# Nanobody substitutions against isochorismatase

The target was an isochorismatase, or possibly one domain of that protein. The site was a mostly helical surface, with adjoining loops, on which hydrophobic side chains lay among serines and charged residues. The binder was a nanobody (VHH).

Target sequence: MSQGKLIYDIADFYAEIAAILRITTEELAEFESPQEAGVDSVRLLTLSEKWRKRGIDVSFMELAERPGFTAWWELLSARMPVTECEHP

Starting nanobody: EVQLVESGGGLVQPGGSLRLSCAASGYTLSLQLAGWYRQAPGKGREFVAAIILEVYTQYADSVKGRFTISRDNSKNTVYLQMNSLRAEDTAVYYCAALLGDGIWKFYWGQGTQVTVSS

Co-folded model of the target and the binder:
């Protein structure tokens, strides 16, 4: 049984957005915001549901109110499940 | 100028109900996405409920099962039905929306007070 990747990092974040838009991550990097890249209502819903299934409790509303990729990543990072692993 | 106006707040006893309304004026744009946030004294604003694509909804865990968001496109209005109210629901409730104008612009209302007190 898998809970997804052990680490969901910023590369995974960009890859998932690029996939939904059917573009490469290089193409995605040319845009200043998810909105400019073409994230619409359907994609907001889809991304929020995918992230919620991973245990990252973000809503499409919270995504929509934030204008840029950095703000999205900060939101996701703050909502990621806490690892119960021992300190190294 | 686009304005969002909330109404329906007030004082209610625990276990009671209130229905908030949020009307958009200034344009006849369809609401792309609309929702509610709340802010209790001394706390940050937090997400409550939202509706997108007319029918898809998401709720904060703290209100799931007690609150219902809906919309009436003919009146350009979004509603929040709040049942089984608790003291911790006391807050200013803000309507927020993204209007379908081709610009990604997020609008906020001025808020309506909800007070749940025995």
């Amino acid at each position: 049984m898998s809970q997804g990747k052990l680490i969901y990092d910023i590369a995974d974040f960009y890859a998932e957005i690029a996939a939904i838009l059917r573009i490469t991550t290089e193409e995605l990097a040319e845009f200043e915001s998810p909105q400019e890249a073409g994230v619409d209502s359907v994609r907001l819903l889809t991304l929020s549901e995918k992230w919620r299934k991973r245990g990252i409790d973000v809503s499409f509303m919270e995504l929509a109110e934030r204008p840029g990729f950095t703000a999205w990543w900060e939101l996701l990072s703050a909502r990621m499940p806490v690892t119960e692993c021992e300190h190294p | 100028e686009v304005q969002l106006v909330e109404s329906g707040g007030g004082l209610v006893q625990p276990g009671g109900s209130l229905r908030l309304s949020c009307a958009a004026s200034g344009y006849t744009l369809s609401l792309q996405l609309a929702g509610w946030y709340r802010q209790a004294p001394g706390k940050g604003r937090e997400f409550v409920a939202a509706i997108i694509l007319e029918v898809y909804t998401q709720y904060a865990d703290s209100v799931k099962g007690r609150f219902t968001i809906s919309r009436d496109n003919s009146k350009n209005t979004v509603y929040l039905q709040m049942n089984s109210l608790r003291a911790e629901d006391t807050a200013v409730y803000y309507c927020a929306a993204l209007l379908g104008d081709g610009i990604w612009k997020f609008y906020w209302g001025q808020g309506t007070q909800v007070t749940v007190s025995s």

Residues are numbered sequentially along each chain, without an antibody numbering scheme. All structures and outcomes here were computed, and binding was never measured. Each mutant carried one substitution and was compared with the parent sequence, meaning the best design up to that point.

## CDR1 and CDR2 at the helical face

Gly35Ala, in the nanobody's CDR1, was predicted to impair binding severely and was discarded. The glycine had only grazed the target's Met61, and with alanine the complex could not be modelled reliably. There may be no room here for even a methyl group.

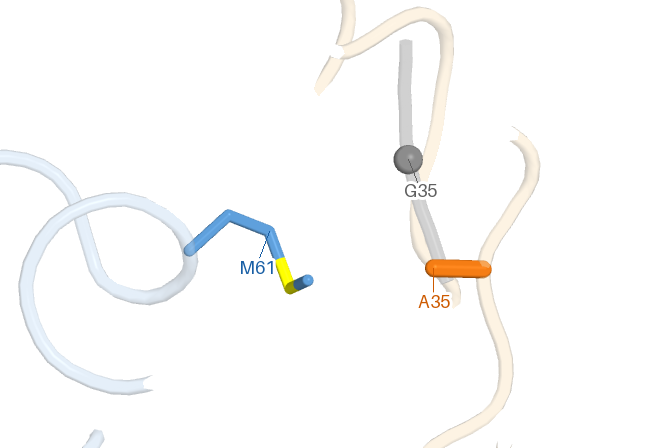
Gly35Ala beside the target's Met61, with the old residue in gray, the new one in orange and target residues in blue. Only one of the repeated predictions is pictured each time, with dashes for its possible hydrogen bonds; the text counts only contacts that most of the models share.

With Leu53Phe in CDR2, the modelled interaction got stronger, and this mutant became the parent sequence. Leucine had rested against the target's Ser41 and Val42. Phenylalanine kept both and also reached Leu45, so the ring probably covered more of this hydrophobic surface. Elsewhere, the backbones of nanobody Tyr59 and Asp61 gained hydrogen bonds to target Arg52 and Asp57, respectively, while nanobody Leu33, Ala50 and Ile52 lost some contact.

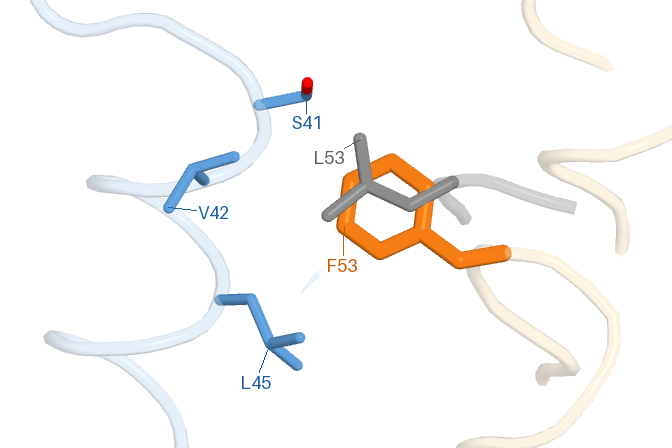
Leu53Phe with the target's Ser41, Val42 and Leu45.

## The central patch and its rim

Leu98Lys, in CDR3, made the modelled interaction much weaker and was dropped. Leucine had lain against the target's Phe60, Met61 and Ala64, whereas the mutant had no dependable placement. Burying a charged amine among those nonpolar residues would probably cost hydration without supplying a partner.

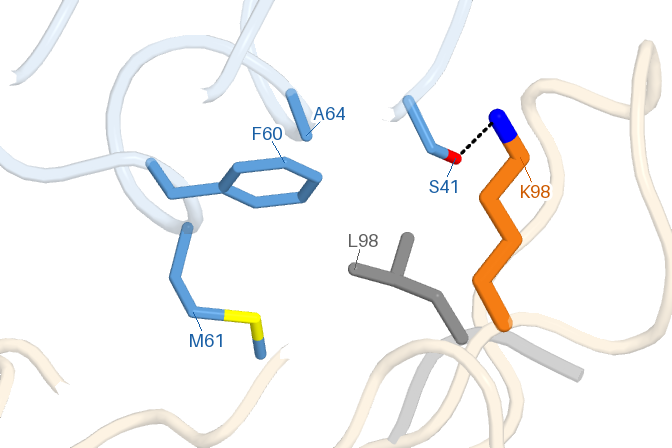
Leu98Lys with the target's Ser41, Phe60, Met61 and Ala64.

Gln58Ser, in CDR2, was predicted to impair binding greatly, so glutamine stayed. It had formed hydrogen bonds to the target's Ser48, Glu49 and the backbone of Phe60, and had leaned against Arg52. The serine mutant's binding mode was uncertain. Although polar, serine is probably too short to span these partners.

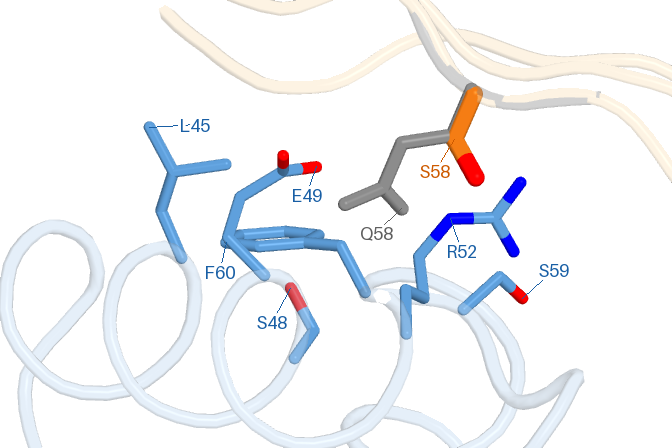
Gln58Ser laid onto the parent's pose, with target residues including Ser48, Glu49, Arg52 and Phe60.

Gly100Val, in CDR3, strengthened the modelled interaction and was carried forward. Neither residue touched the target consistently. Nearby, nanobody Trp104 moved away from target Pro34 and Trp72 and onto Asp40, and nanobody Ala50 lost contact with target Met61. Valine restricts the backbone more than glycine and may have steadied the loop, but the contacts did not establish a cause.

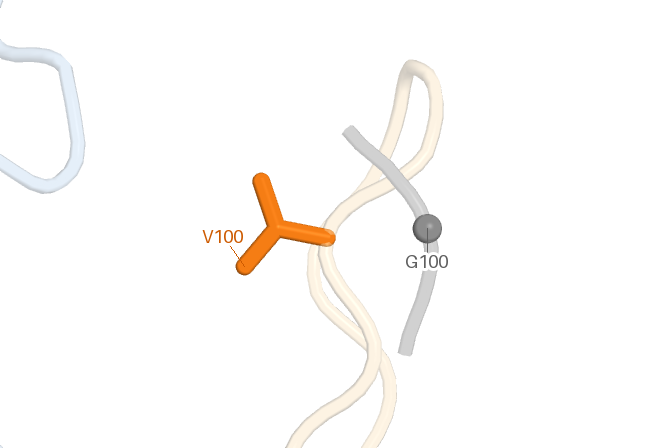
Gly100Val, with no target residue close enough to be drawn.

Phe53Gln left the modelled interaction far weaker and was not kept. The ring had covered the target's Ser41, Val42 and Leu45, while glutamine made no lasting contact. Nanobody Leu98 also lost its hold on target Phe60 and Met61, though Ala50 moved onto them. Since leucine and phenylalanine had both engaged the surface around target Val42, position 53 appeared to need a hydrophobic side chain.

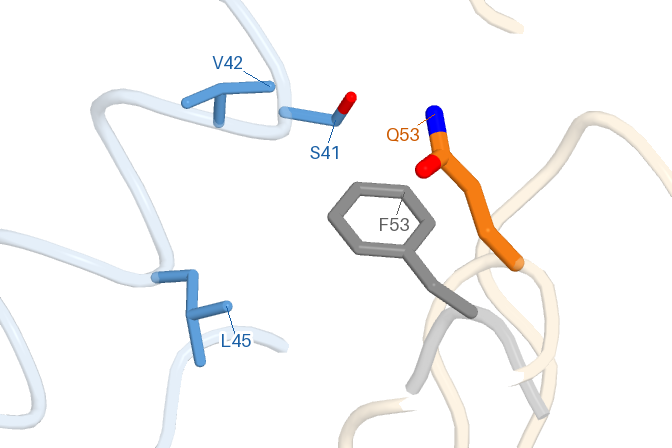
Phe53Gln with the target's Ser41, Val42 and Leu45.

Predicted binding was badly impaired by Gln58Glu, which was rejected. The glutamine's hydrogen bonds to the target's Ser48, Glu49 and Phe60 backbone gave way to a complex that could not be placed with confidence. Glutamate has similar reach, but it lacks the amide's hydrogen bond donor and would put a negative charge near target Glu49. Together with the serine result, this suggested that both length and chemistry mattered.

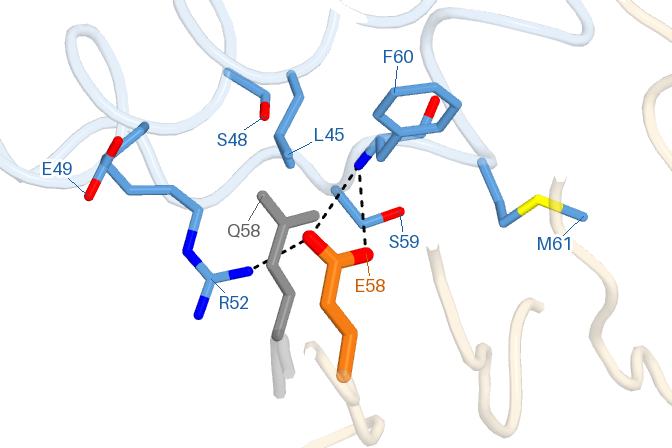
Gln58Glu among target residues including Ser48, Glu49, Arg52 and Phe60.

Leu98Phe left the modelled interaction about the same, and the parent sequence was retained. Leucine had touched the target's Phe60 and Met61, while phenylalanine touched Leu44, Phe60 and Ala64. Nanobody Tyr37 gained hydrogen bonds to the target backbone at Met61 and Glu62, but nanobody Asp61 let go of target Asp57. These changes may have offset each other. Position 98 seemed more tolerant of hydrophobic bulk than of lysine's charge.

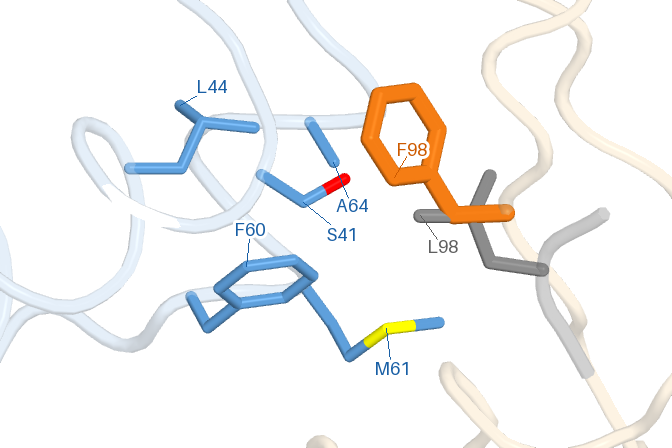
Leu98Phe with the target's Ser41, Leu44, Phe60, Met61 and Ala64.

## Around the target's Met61

Ala96Phe, at the base of CDR3, was predicted to impair binding sharply and was set aside. Alanine had made only slight contact with the target's Met61, and the mutant yielded no trustworthy complex. The ring probably crowded the space occupied by the methionine, so light contact need not mean room to grow.

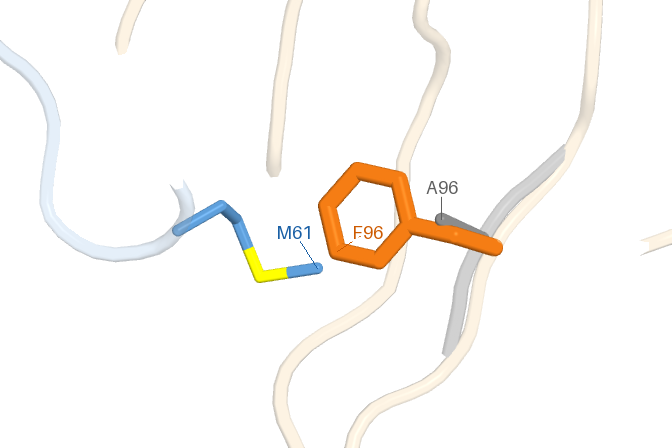
Ala96Phe laid onto the parent's pose, beside the target's Met61.

The modelled interaction also got much weaker with Gly35Met, which was not adopted. Glycine had just brushed the target's Met61, whereas the mutant could not be positioned reliably. With both a small and a long flexible side chain faring poorly, a lack of space was the simplest inference, although a backbone preference for glycine was also possible.

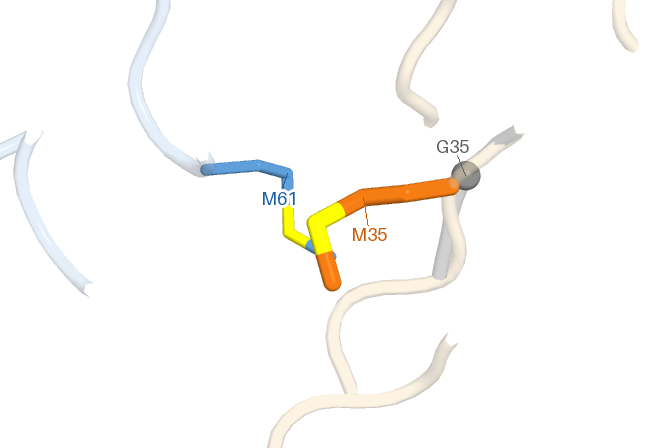
Gly35Met laid onto the parent's pose, beside the target's Met61.

Phe106Asn, in CDR3, brought a large drop in predicted binding, and phenylalanine remained. Its ring had lain across the target's Met61, Ala64 and Glu65. No convincing arrangement emerged with asparagine, which is short and polar and probably could not replace that broad nonpolar cover.

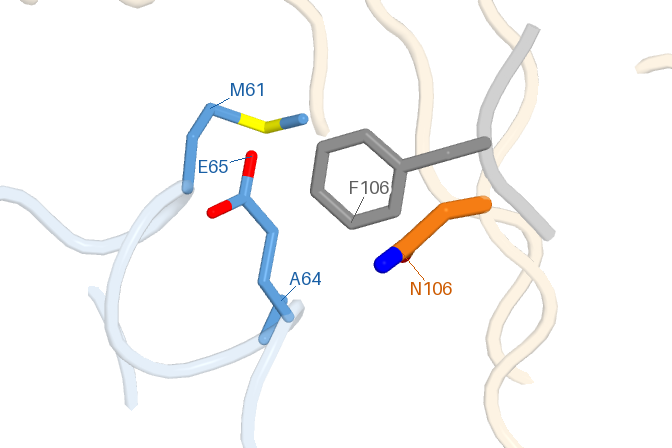
Phe106Asn with the target's Met61, Ala64 and Glu65.

## CDR2 beside Leu45 and Arg52

Ile52Leu weakened the modelled interaction and was discarded. Isoleucine had contacted the target's Leu45 and Phe60, and leucine kept both while adding Ser41. Despite some gains elsewhere, nanobody Phe53 lost target Ser41 and Leu45, and nanobody Gln58 lost target Arg52. Moving the branch point of the side chain may have disturbed these neighbours, even though size and hydrophobicity hardly changed.

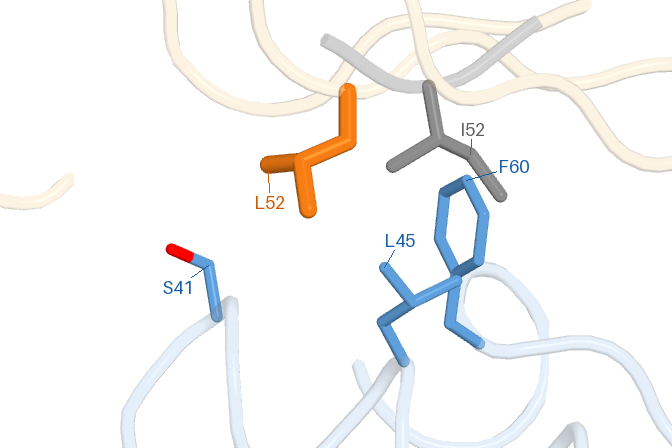
Ile52Leu with the target's Ser41, Leu45 and Phe60.

Tyr59Lys made no appreciable difference to predicted binding, so the parent sequence stood. Both residues formed a hydrogen bond to the target's Arg52 through their backbone. That bond did not involve the nanobody side chain, which plausibly explains why such different residues performed alike.

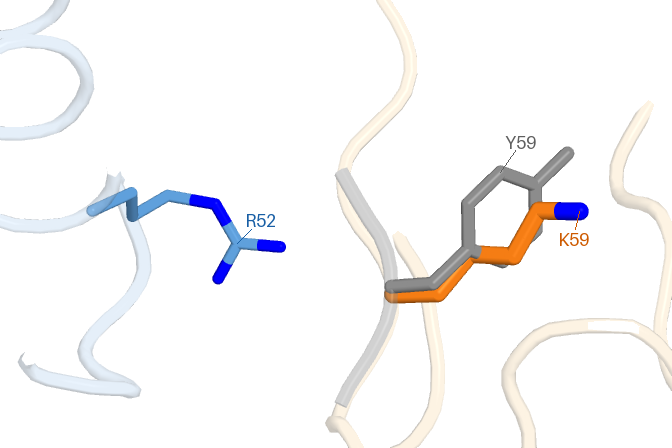
Tyr59Lys with the target's Arg52.

## CDR1 and CDR3 over Phe60 and Met61

Phe106Tyr was predicted to impair binding and was not carried forward. Tyrosine preserved the ring's contacts with the target's Met61, Ala64 and Glu65 and added a hydrogen bond to the Met61 backbone, while nanobody Leu98 lost contact with that methionine. The new bond may not have repaid the cost of taking a hydroxyl out of water. Keeping the ring was nevertheless less damaging than replacing it with asparagine.

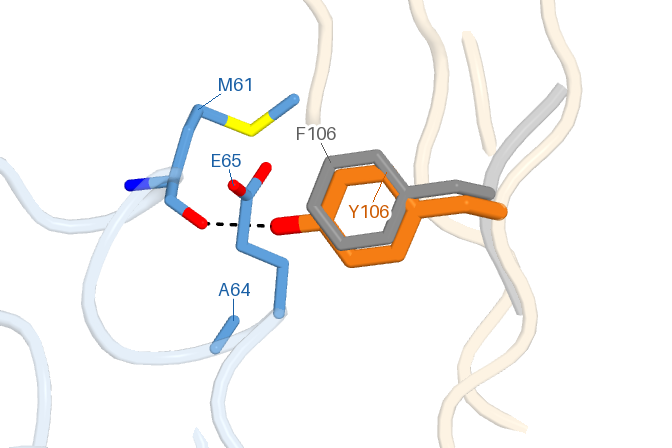
Phe106Tyr with the target's Met61, Ala64 and Glu65.

Leu33Ile, in CDR1, was predicted to improve binding and gave the new parent sequence. Both isomers sat against the target's Phe60, and the only other change was that nanobody Leu98 lost target Met61. The contacts did not explain the gain, although the β-branched isoleucine may have suited the local backbone better.

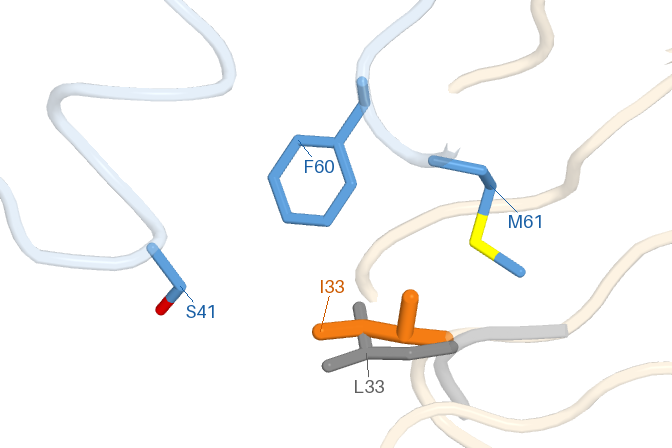
Leu33Ile with the target's Ser41, Phe60 and Met61.

With Ala96Gly the modelled interaction got weaker, and alanine was kept. Both residues only skimmed the target's Met61, so the contacts offered no explanation. Removing the methyl group may have left a small void or loosened the base of CDR3. Given the phenylalanine result, alanine seemed about the size this position could use.

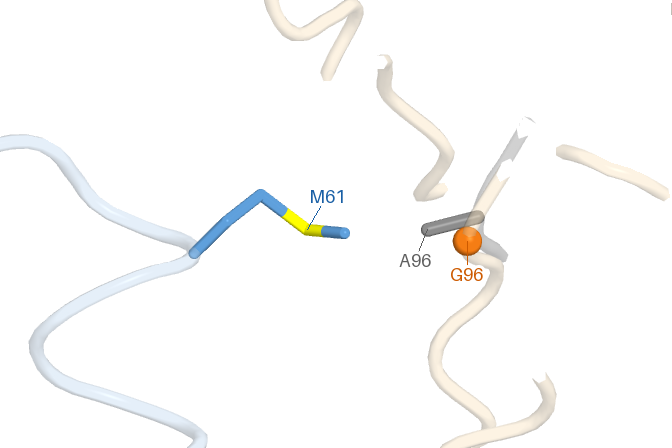
Ala96Gly beside the target's Met61.

Phe106Glu was predicted to impair binding heavily and was rejected. Where the ring had covered the target's Met61, Ala64 and Glu65, glutamate gave no reliable model of the complex. It removed aromatic surface and would have placed a like charge beside target Glu65. All the replacements tried here were more polar than phenylalanine, and all fared worse.

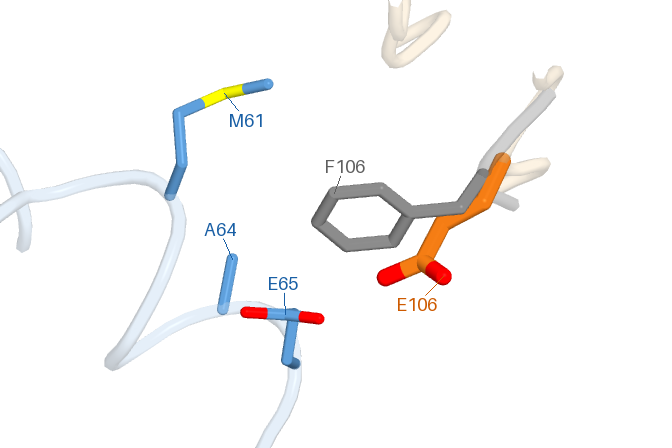
Phe106Glu laid onto the parent's pose, with the target's Met61, Ala64 and Glu65.

## The resulting interface

The best design combined Leu53Phe, Gly100Val and Leu33Ile. Its interface was modelled with confidence, and its predicted binding was far stronger than that of the starting nanobody.

Final nanobody: EVQLVESGGGLVQPGGSLRLSCAASGYTLSLQIAGWYRQAPGKGREFVAAIIFEVYTQYADSVKGRFTISRDNSKNTVYLQMNSLRAEDTAVYYCAALLVDGIWKFYWGQGTQVTVSS

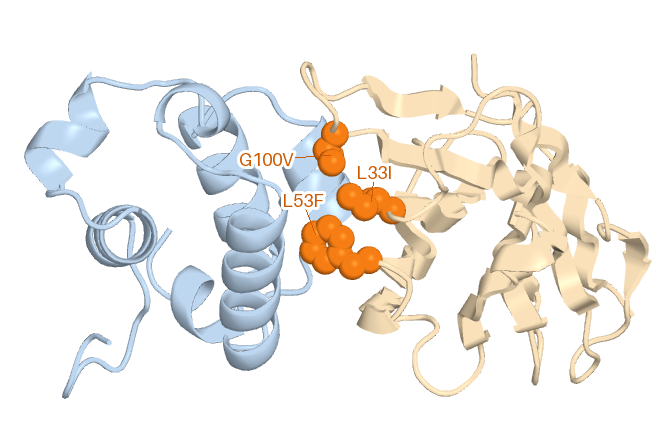
The whole final complex, with the target in pale blue, the nanobody in pale orange and the side chains that differ from the start as orange spheres.

The predictions favored hydrophobic cover over the target's Val42, Leu45, Phe60, Met61 and Ala64. On the nanobody, that meant phenylalanine at 53 and 106, isoleucine over leucine at 33 and 52, and leucine or phenylalanine at 98. At the polar rim they favored Gln58, whose long, neutral amide linked target Ser48, Glu49 and the Phe60 backbone. Valine was preferred to glycine at nanobody position 100, apparently indirectly, while 59 accepted tyrosine or lysine. Nanobody Tyr37, Phe47, Tyr56, Asp61 and Trp104 also contacted the target, but their preferences were not tested.

Next to the target's Met61, the predictions favored keeping the nanobody's Gly35 and Ala96. The changes to avoid were added bulk at either position, loss of the methyl group at 96, a shorter or acidic side chain at 58, and polar or charged groups at 53, 98 and 106.